# Stepwise mutation of an antibody against 4a-hydroxytetrahydrobiopterin dehydratase

The target is 4a-hydroxytetrahydrobiopterin dehydratase from Gammaproteobacteria.

Target sequence: MTTHWTEVGNPPRMEARFDFDSYDELSQFLDRAAALSEERDVHADMSFDRQSVRMKLHAPSREEGFTEGQQGLAAALERLASGETA

Starting antibody Fv, with heavy chain (HC) and light chain (LC) each numbered sequentially: VH: EVQLVESGGGLVQPGKSLKLSCEASGFTSNAYYSHWVRQAPGRGLESVAYITSDGGSTKYADAVKGRFTVSRDNAKNLLFLQMNILKSEDTAMYYCARGKYFFRYWGQGTMVTVSS VL: DIQMTQSPSSLPASLGDRVTINCQASQDIDLYVNWYQQKPGKAPKLLIYYAGLLADGVPSRFSGSGSGRDSSFTISSLESEDIGSYYCQQAKSSQATFGPGTKLEIK

Backbone model:
Amino acid sequence: MTTHWTEVGNPPRMEARFDFDSYDELSQFLDRAAALSEERDVHADMSFDRQSVRMKLHAPSREEGFTEGQQGLAAALERLASGETA
Amino acid sequence: EVQLVESGGGLVQPGKSLKLSCEASGFTSNAYYSHWVRQAPGRGLESVAYITSDGGSTKYADAVKGRFTVSRDNAKNLLFLQMNILKSEDTAMYYCARGKYFFRYWGQGTMVTVSS
Amino acid sequence: DIQMTQSPSSLPASLGDRVTINCQASQDIDLYVNWYQQKPGKAPKLLIYYAGLLADGVPSRFSGSGSGRDSSFTISSLESEDIGSYYCQQAKSSQATFGPGTKLEIK
């Protein structure tokens, strides 16, 4: 499985693009992703395009980097996108 | 196939209470934001309440704050709307809907009529 | 709360017409606007999400555009099955709000 997350910028941010074969798959992913975000109280910036979603997580500062919660959310979303149960 | 079915509507006198249910079937998980949306006869759509997937947060329209309570039982695939101190202006078709960013899934509605 | 307005409230049109419905939010909602069709006696149906994205199975004669406070919905060539009411809805905040609706009638 290839990770969807890449790290860019200064201060750093993580970005991911998730692509789906159908609108129904996108819709189900988005609702499940929202539940994971709610559970962890960590929320990514989102933008939609066709049957895809791009997500961004911004590190609080260069010195601190990504929080444990942000890293946990990114990993959970990666598992969700790969078809694993989170 | 996924489905939402509302129930519990009916004719009720002002000041009384009624509890609506929405049963979900065919979904692979209950991790969805859920909404109650109502429509008075001949009128437009009005969002009434929502509840987050785990039930940890709720929000209400001003017109129903303090009178209505949304809740869910994820083990039973149920969403509820407890409606207290009903008023004639609460007369409407009540829909349940699912979706965080757009309402992909809707039930067919249950009618609530509040009349003397 | 974010309030939505919608114009026109009633829209008589002829088959084959290009029909445009406008929606305005009380504050910036970016691209977070959706459009629903409601046929008489039926539940609403999602047509357009995120300002301009077509929901699965929706005919290509339907389109949407807009950003910020202003958005629009267009039917490129009106067909008889398009009668009904149309609602915009903001999804910027978690508490959704709908426009007042546009009743589309075929003349």
């Amino acid at each position: 499985m290839t990770t969807h997350w890449t790290e860019v910028g200064n201060p750093p941010r993580m970005e991911a693009r998730f692509d789906f074969d159908s609108y129904d798959e996108l819709s189900q992913f988005l609702d499940r992703a929202a539940a994971l975000s709610e559970e962890r109280d960590v929320h990514a910036d989102m933008s939609f395009d066709r049957q895809s979603v791009r997500m961004k997580l911004h590190a609080p500062s260069r010195e601190e980097g990504f929080t444990e919660g942000q890293q946990g959310l990114a990993a959970a979303l990666e598992r969700l996108a790969s078809g694993e149960t989170a | 196939e996924v489905q939402l079915v509302e129930s519990g509507g009916g004719l009720v006198q002002p000041g009384k209470s009624l509890k609506l249910s929405c049963e979900a079937s065919g979904f692979t998980s209950n991790a969805y934001y859920s909404h109650w949306v109502r429509q008075a006869p001949g009128r437009g759509l009005e969002s009434v309440a929502y509840i987050t997937s785990d039930g940890g947060s709720t929000k209400y329209a001003d017109a129903v704050k303090g009178r209505f309570t949304v809740s869910r039982d994820n083990a039973k695939n149920l969403l509820f709307l407890q409606m207290n101190i009903l008023k004639s202006e609460d007369t409407a078709m009540y829909y349940c809907a699912r979706g965080k960013y757009f309402f992909r899934y809707w039930g067919q509605g249950t009618m609530v009529t509040v009349s003397s | 709360d974010i309030q939505m307005t919608q114009s026109p409230s009633s829209l008589p049109a002829s088959l084959g017409d290009r029909v445009t419905i406008n929606c305005q939010a009380s504050q910036d909602i970016d691209l977070y606007v959706n459009w629903y069709q409601q046929k008489p006696g039926k539940a609403p149906k999602l047509l357009i999400y995120y300002a301009g994205l077509l929901a699965d199975g929706v005919p290509s004669r339907f389109s949407g555009s807009g950003s910020g406070r202003d958005s629009s919905f267009t039917i490129s060539s009106l067909e008889s099955e398009d009668i009904g009411s149309y609602y915009c809805q903001q999804a910027k905040s978690s508490q959704a709000t709908f426009g007042p609706g546009t009743k589309l009638e075929i003349k």

All structures and binding changes described here come from a prediction model, with no laboratory measurement behind them.

## Step 1: LC Asp56Leu

LC Asp56Leu is predicted to weaken binding sharply relative to the starting design, which serves as the first template. In the template, this CDR-L2 aspartate rests against target Tyr23. With leucine, the model cannot place the antibody reliably. A hydrophobic side chain might seem a good neighbour for an aromatic ring, so the result suggests that the aspartate's polarity or shape matters here.

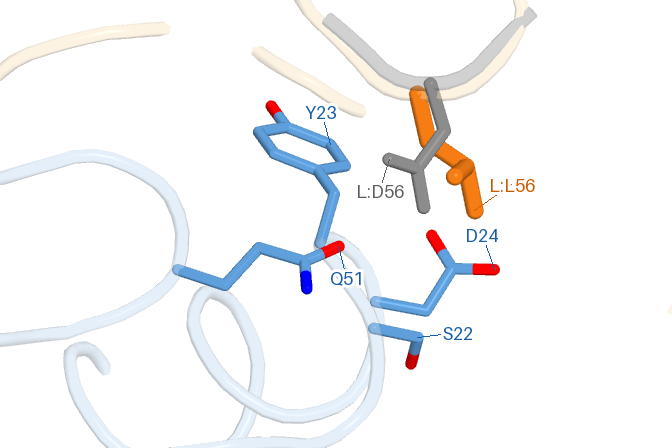
LC Asp56Leu laid onto the template's pose near target Ser22, Tyr23, Asp24 and Gln51, with the old side chain gray, the new one orange and target residues blue. The close-ups each come from a single predicted structure, whose polar contacts are dashed; a bond that most other predictions lack is treated as absent in the text.

## Step 2: LC Asp56Gly

With LC Asp56Gly, computed binding goes down steeply. Glycine removes the side chain that meets target Tyr23, and the binding mode is again uncertain. Excess bulk cannot explain both substitutions. More likely, the aspartate contributes something of its own, either at the interface or in shaping its loop, and it stays in the template.

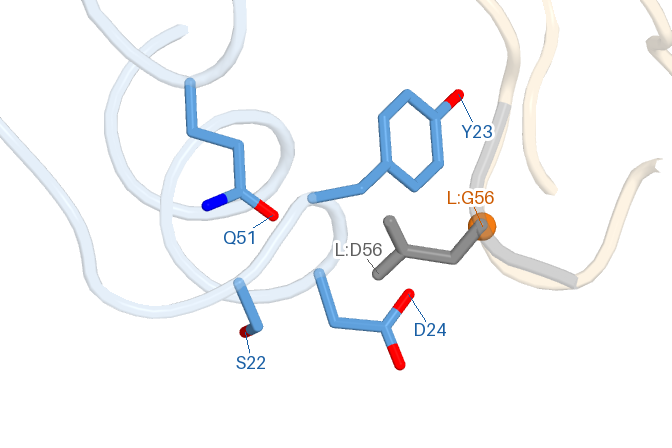
LC Asp56Gly overlaid on the template's pose, with target Ser22, Tyr23, Asp24 and Gln51.

## Step 3: HC Lys100Arg

HC Lys100Arg is predicted to strengthen binding greatly, and the variant becomes the template. The CDR-H3 lysine hydrogen-bonds through its backbone to target Asp31 and lies against target Ala34. Arginine keeps these interactions and also packs against Asp31.

CDR-H1 engages the same helix more closely: HC Ala31 meets target Gln28, HC Tyr32 hydrogen-bonds to it, and HC Tyr33 reaches target Asp31. Meanwhile, LC Tyr49 loses its hydrogen bond to the backbone of target Arg50. The longer side chain, still positive beside an acidic residue, may help seat both heavy-chain loops on the helix.

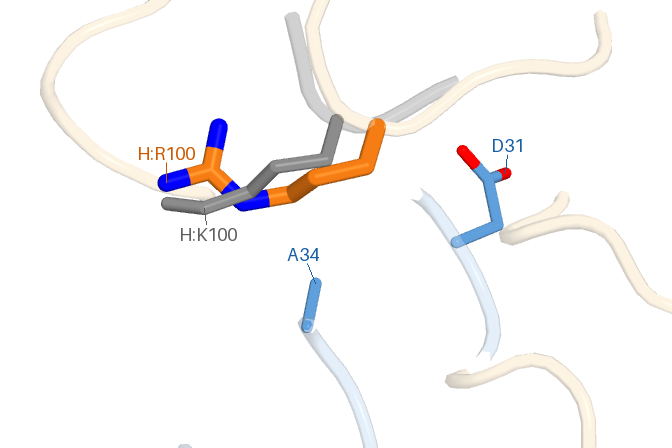
HC Lys100Arg with target Asp31 and Ala34.

## Step 4: LC Ala96Leu

LC Ala96Leu underperforms the template in silico by a wide margin. This CDR-L3 alanine makes no consistent contact with the target, yet the leucine variant has no dependable predicted complex. The contacts do not explain this. One possibility is that the larger side chain crowds the junction between the antibody's chains and displaces the binding loops.

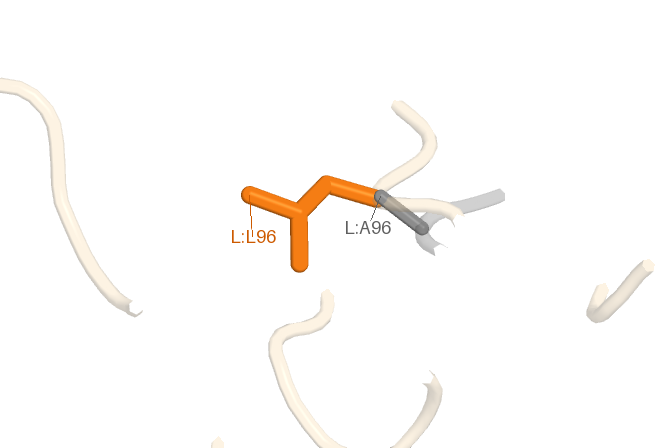
LC Ala96Leu, with no target residue near enough to be drawn.

## Step 5: HC Ser57Phe

HC Ser57Phe leaves computed binding about where it was. The CDR-H2 serine only grazes target Glu38, whereas phenylalanine lies against it. There is room for the ring, but a charged glutamate probably offers little reward for added hydrophobic surface. The template keeps serine.

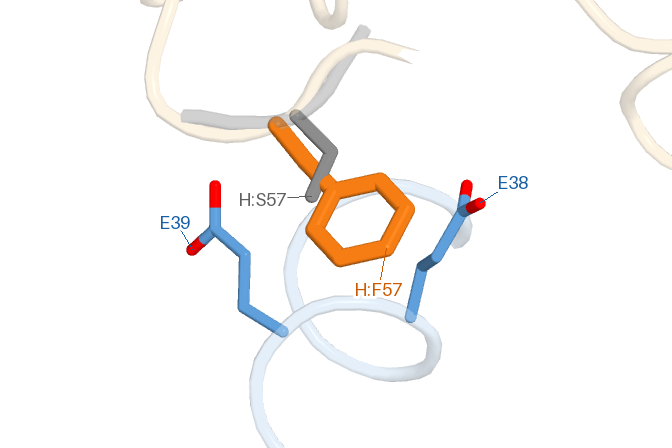
HC Ser57Phe with target Glu38 and Glu39.

## Step 6: HC Gly56Arg

The predicted effect of HC Gly56Arg is neutral. Glycine at this CDR-H2 position has no regular partner on the target, and arginine reaches out to form a salt bridge with target Glu39. The charges match, but an exposed ion pair may only repay the cost of shedding water and ordering a long side chain. The mutation is not carried forward.

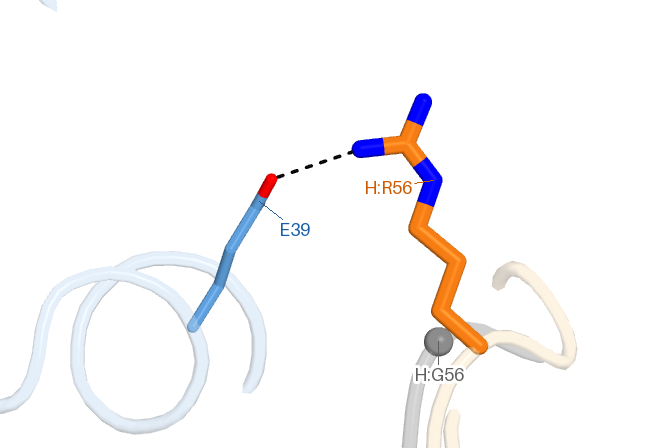
HC Gly56Arg with target Glu39.

## Step 7: HC Tyr101Thr

HC Tyr101Thr is expected to hurt binding badly. In the template, this CDR-H3 tyrosine sits against target Leu30 and Ala34 on the helix and Met46 and Phe48 on the strand, a hydrophobic patch spanning both elements. The threonine variant yields no trustworthy placement. Its short, polar side chain presumably cannot cover the surface that the ring does.

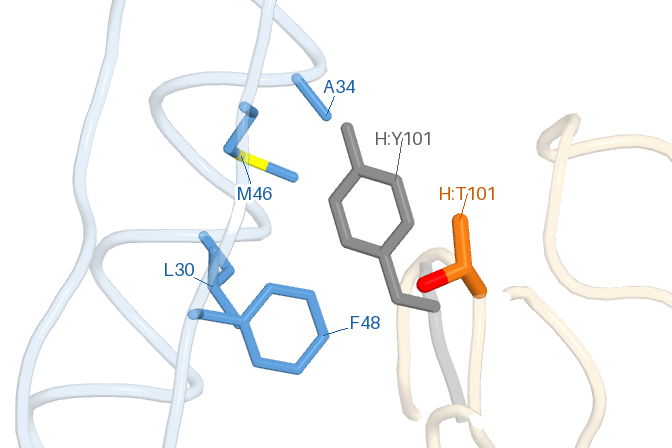
HC Tyr101Thr laid onto the template's pose, with target Leu30, Ala34, Met46 and Phe48.

## Step 8: HC Tyr101Val

HC Tyr101Val also sends computed binding far down, and the model again fails to settle on a complex. Valine resembles threonine in size but is wholly nonpolar, so hydrophobic character alone seems insufficient. Spanning the patch from target Leu30 and Ala34 to Met46 and Phe48 probably takes the reach and flat face of a ring.

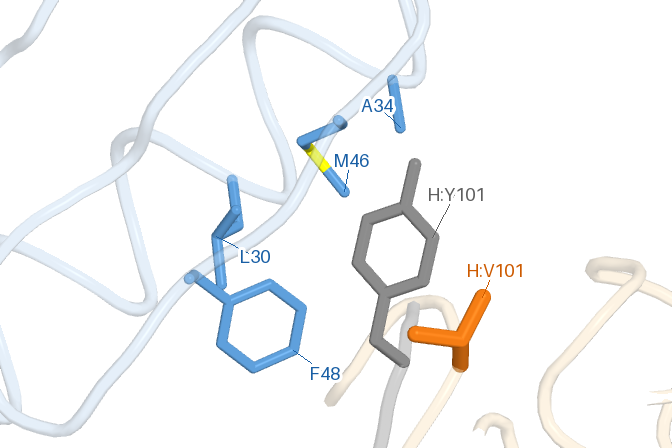
HC Tyr101Val overlaid on the template's pose, with target Leu30, Ala34, Met46 and Phe48.

## Step 9: LC Tyr32Arg

For LC Tyr32Arg, the predicted effect is strongly negative. The CDR-L1 tyrosine leans on target Met46 in the strand, and with arginine the antibody's position becomes uncertain. A flexible, charged side chain is likely a poor substitute for an aromatic ring beside methionine, even on a target with many acidic residues.

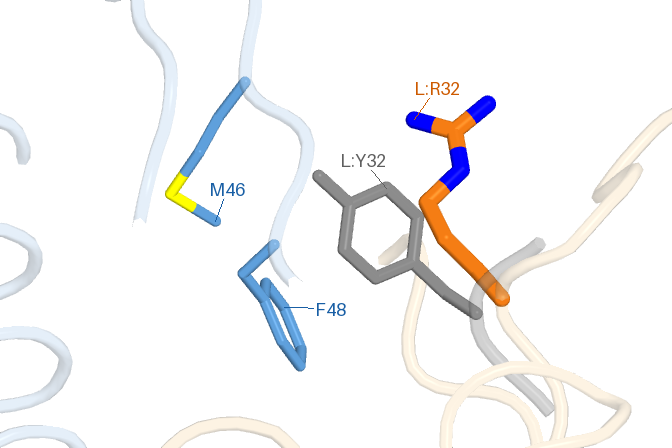
LC Tyr32Arg laid onto the template's pose, with target Met46 and Phe48.

## Step 10: LC Leu53Phe

LC Leu53Phe is predicted to weaken binding. The CDR-L2 leucine contacts target Asp49 in the loop after the strand, and phenylalanine touches both Asp49 and Arg50. Elsewhere, the hydrogen bond from HC Tyr32 to target Gln28 disappears. The ring may shift the antibody slightly, giving up more in overall fit than it gains locally.

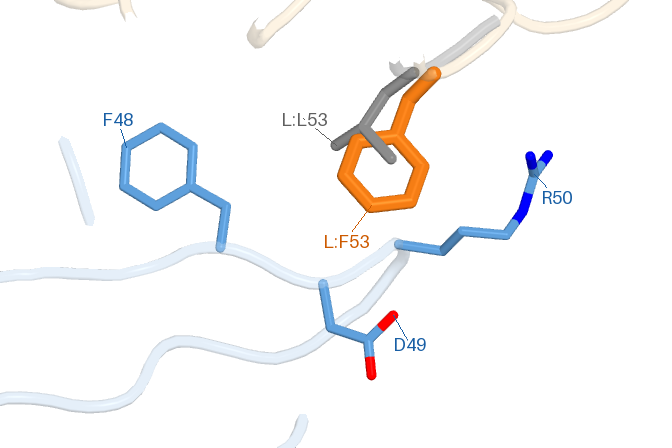
LC Leu53Phe with target Phe48, Asp49 and Arg50.

## Step 11: LC Leu53Asn

LC Leu53Asn underperforms the template in silico. Asparagine preserves the contact with target Asp49, but HC Tyr32 again loses its hydrogen bond to target Gln28, and HC Tyr50 no longer rests against target Glu38. Both a larger aromatic residue and a polar one disturb distant contacts, which suggests that leucine's particular shape helps set the antibody's angle. Leucine is retained.

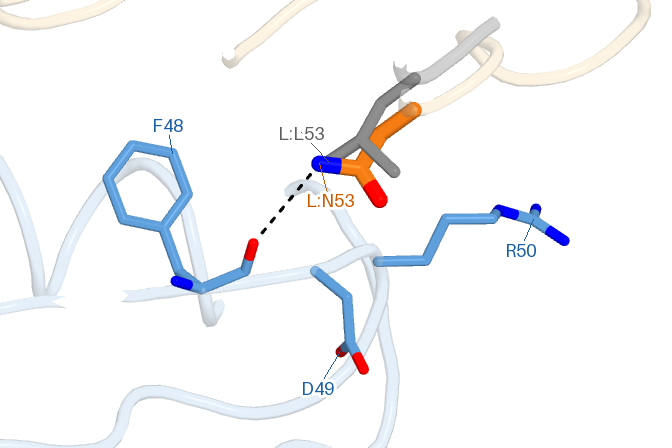
LC Leu53Asn with target Phe48, Asp49 and Arg50.

## Step 12: HC Ala31Ser

Computed binding goes down markedly with HC Ala31Ser. The CDR-H1 alanine fits against target Gln28 and Arg32. Serine stays against Arg32 and adds a hydrogen bond to it, but loses the contact with Gln28. The hydroxyl may be costly to accommodate in this snug spot, although so small a contact change does not fully explain so large a drop.

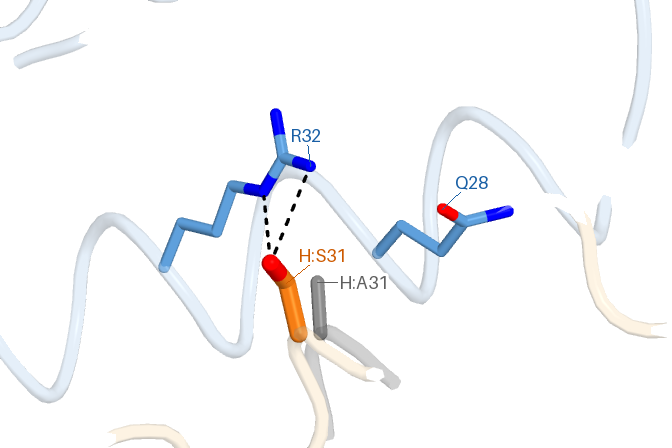
HC Ala31Ser with target Gln28 and Arg32.

## Step 13: HC Ser53Asp

HC Ser53Asp is expected to hurt binding severely. The CDR-H2 serine lies at the very edge of contact with target Asp31, Arg32 and Ala35, and the aspartate variant cannot be placed with confidence. Although Arg32 offers an opposite charge, repulsion from target Asp31 or a lack of room against the helix may outweigh it.

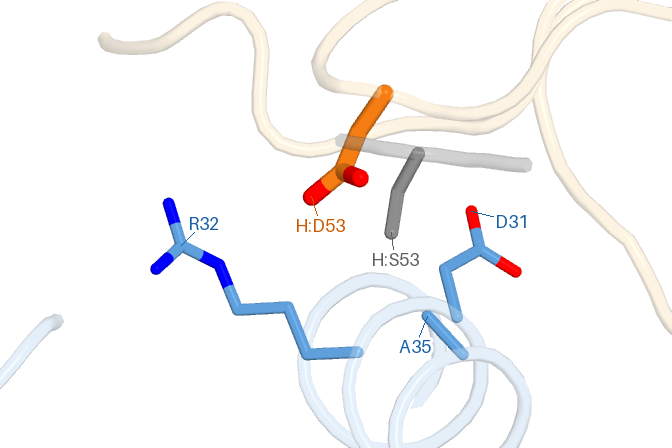
HC Ser53Asp with target Asp31, Arg32 and Ala35.

## Step 14: HC Tyr101Gly

HC Tyr101Gly falls far short of the template in silico. Glycine leaves no side chain to meet target Leu30, Ala34, Met46 and Phe48, and no reliable binding mode emerges. Taken with threonine and valine, this points to the large tyrosine ring as an anchor of the predicted interface.

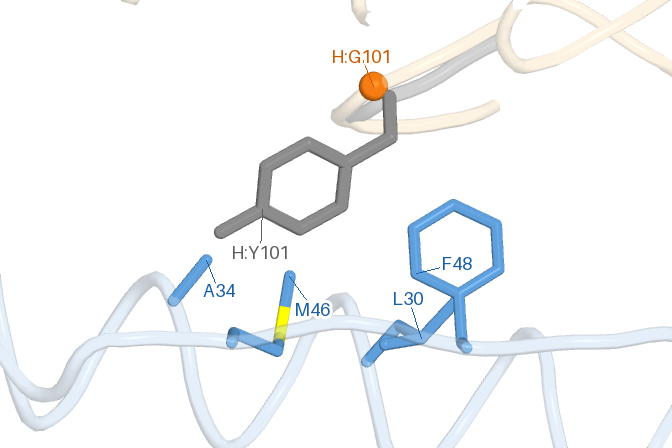
HC Tyr101Gly overlaid on the template's pose, with target Leu30, Ala34, Met46 and Phe48.

## Step 15: HC Arg104Asp

With HC Arg104Asp, computed binding goes up, and the mutation joins HC Lys100Arg in the template. The CDR-H3 arginine lies against target Tyr23 and forms a salt bridge with target Asp24. Aspartate gives up that bridge and hydrogen-bonds to Tyr23 instead.

CDR-H1 also changes partners. HC Thr28, Ser29 and Tyr32 lose their hydrogen bonds to target Gln28, while HC Asn30 gains one to target Arg32 and HC Tyr32 gains one to target Ser27. The shorter side chain may let the heavy chain settle more favorably along the helix. Neither the salt bridge nor the bonds to Gln28 appear essential.

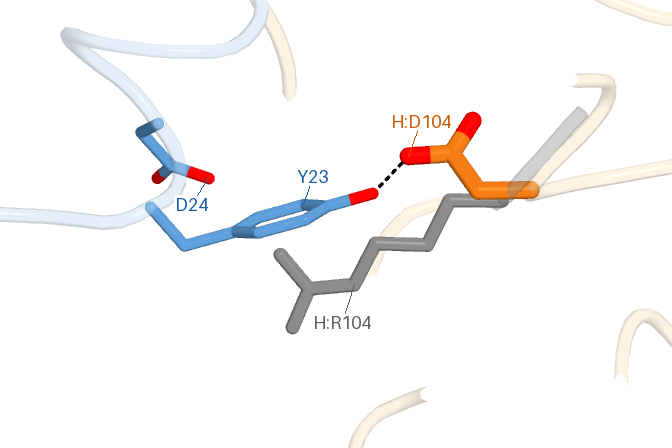
HC Arg104Asp with target Tyr23 and Asp24.

## Step 16: HC Thr52Asp

HC Thr52Asp is predicted to weaken binding substantially. The CDR-H2 threonine only brushes target Ala35 and Glu38, and aspartate puts a negative charge close to Glu38. HC Asp104 and LC Tyr49 gain packing against target Tyr23, as does HC Phe102 against target Ser27.

However, CDR-H1 loses the hydrogen bonds from HC Asn30 to target Arg32 and from HC Tyr32 to target Ser27, along with HC Ala31's contact with target Gln28. Charge repulsion plausibly tilts the antibody out of its preferred position, and threonine stays.

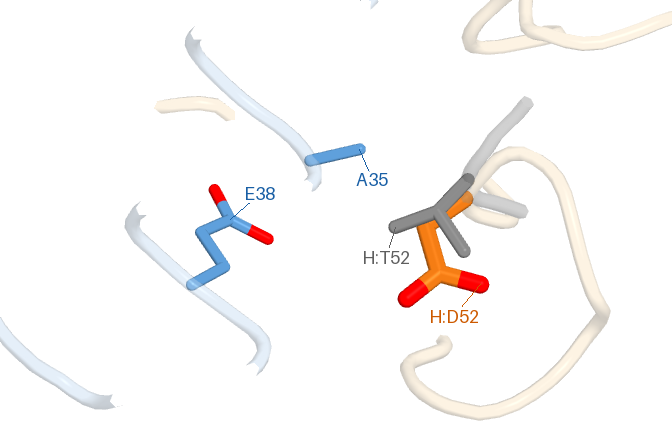
HC Thr52Asp with target Ala35 and Glu38.

## Final design

The best design overall is HC Lys100Arg/Arg104Asp, with the light chain unchanged. It far outperforms the starting antibody in silico, and its interface is predicted with confidence.

Final sequence: VH: EVQLVESGGGLVQPGKSLKLSCEASGFTSNAYYSHWVRQAPGRGLESVAYITSDGGSTKYADAVKGRFTVSRDNAKNLLFLQMNILKSEDTAMYYCARGRYFFDYWGQGTMVTVSS VL: DIQMTQSPSSLPASLGDRVTINCQASQDIDLYVNWYQQKPGKAPKLLIYYAGLLADGVPSRFSGSGSGRDSSFTISSLESEDIGSYYCQQAKSSQATFGPGTKLEIK

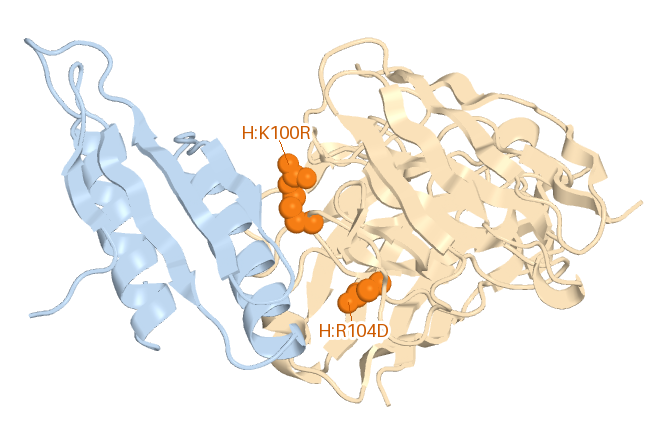
The whole final complex, with the target pale blue, the antibody pale orange and the side chains of HC Lys100Arg/Arg104Asp as orange spheres.

## What this target wants from a binder

The predictions favor aromatic side chains over the hydrophobic surface where the target's helix meets its strand. HC Tyr101 covers target Leu30, Ala34 and Met46, and LC Tyr32 also meets Met46. HC Phe102, LC Tyr49 and LC Tyr50 surround target Phe48, though these three were never varied. Small residues at HC 101 and arginine at LC 32 are best avoided.

Along the helix, the model prefers arginine at HC 100 beside target Asp31, aspartate at HC 104 to hydrogen-bond with target Tyr23, and a small nonpolar alanine at HC 31. In the light chain, it favors keeping Leu53 against target Phe48 and Asp49, along with Asp56 and the small Ala96.

Target Glu38 is met by hydrogen bonds from HC Tyr33, HC Tyr50 and LC Ser94, and by a salt bridge from HC Lys59. Adding a ring at HC 57 or a positive charge at HC 56 brings no predicted gain in this acidic region, while new negative charge at HC 52 or 53 is strongly disfavored. Throughout, the predictions favor side chains that suit the fit of the whole interface over those that simply add a local contact.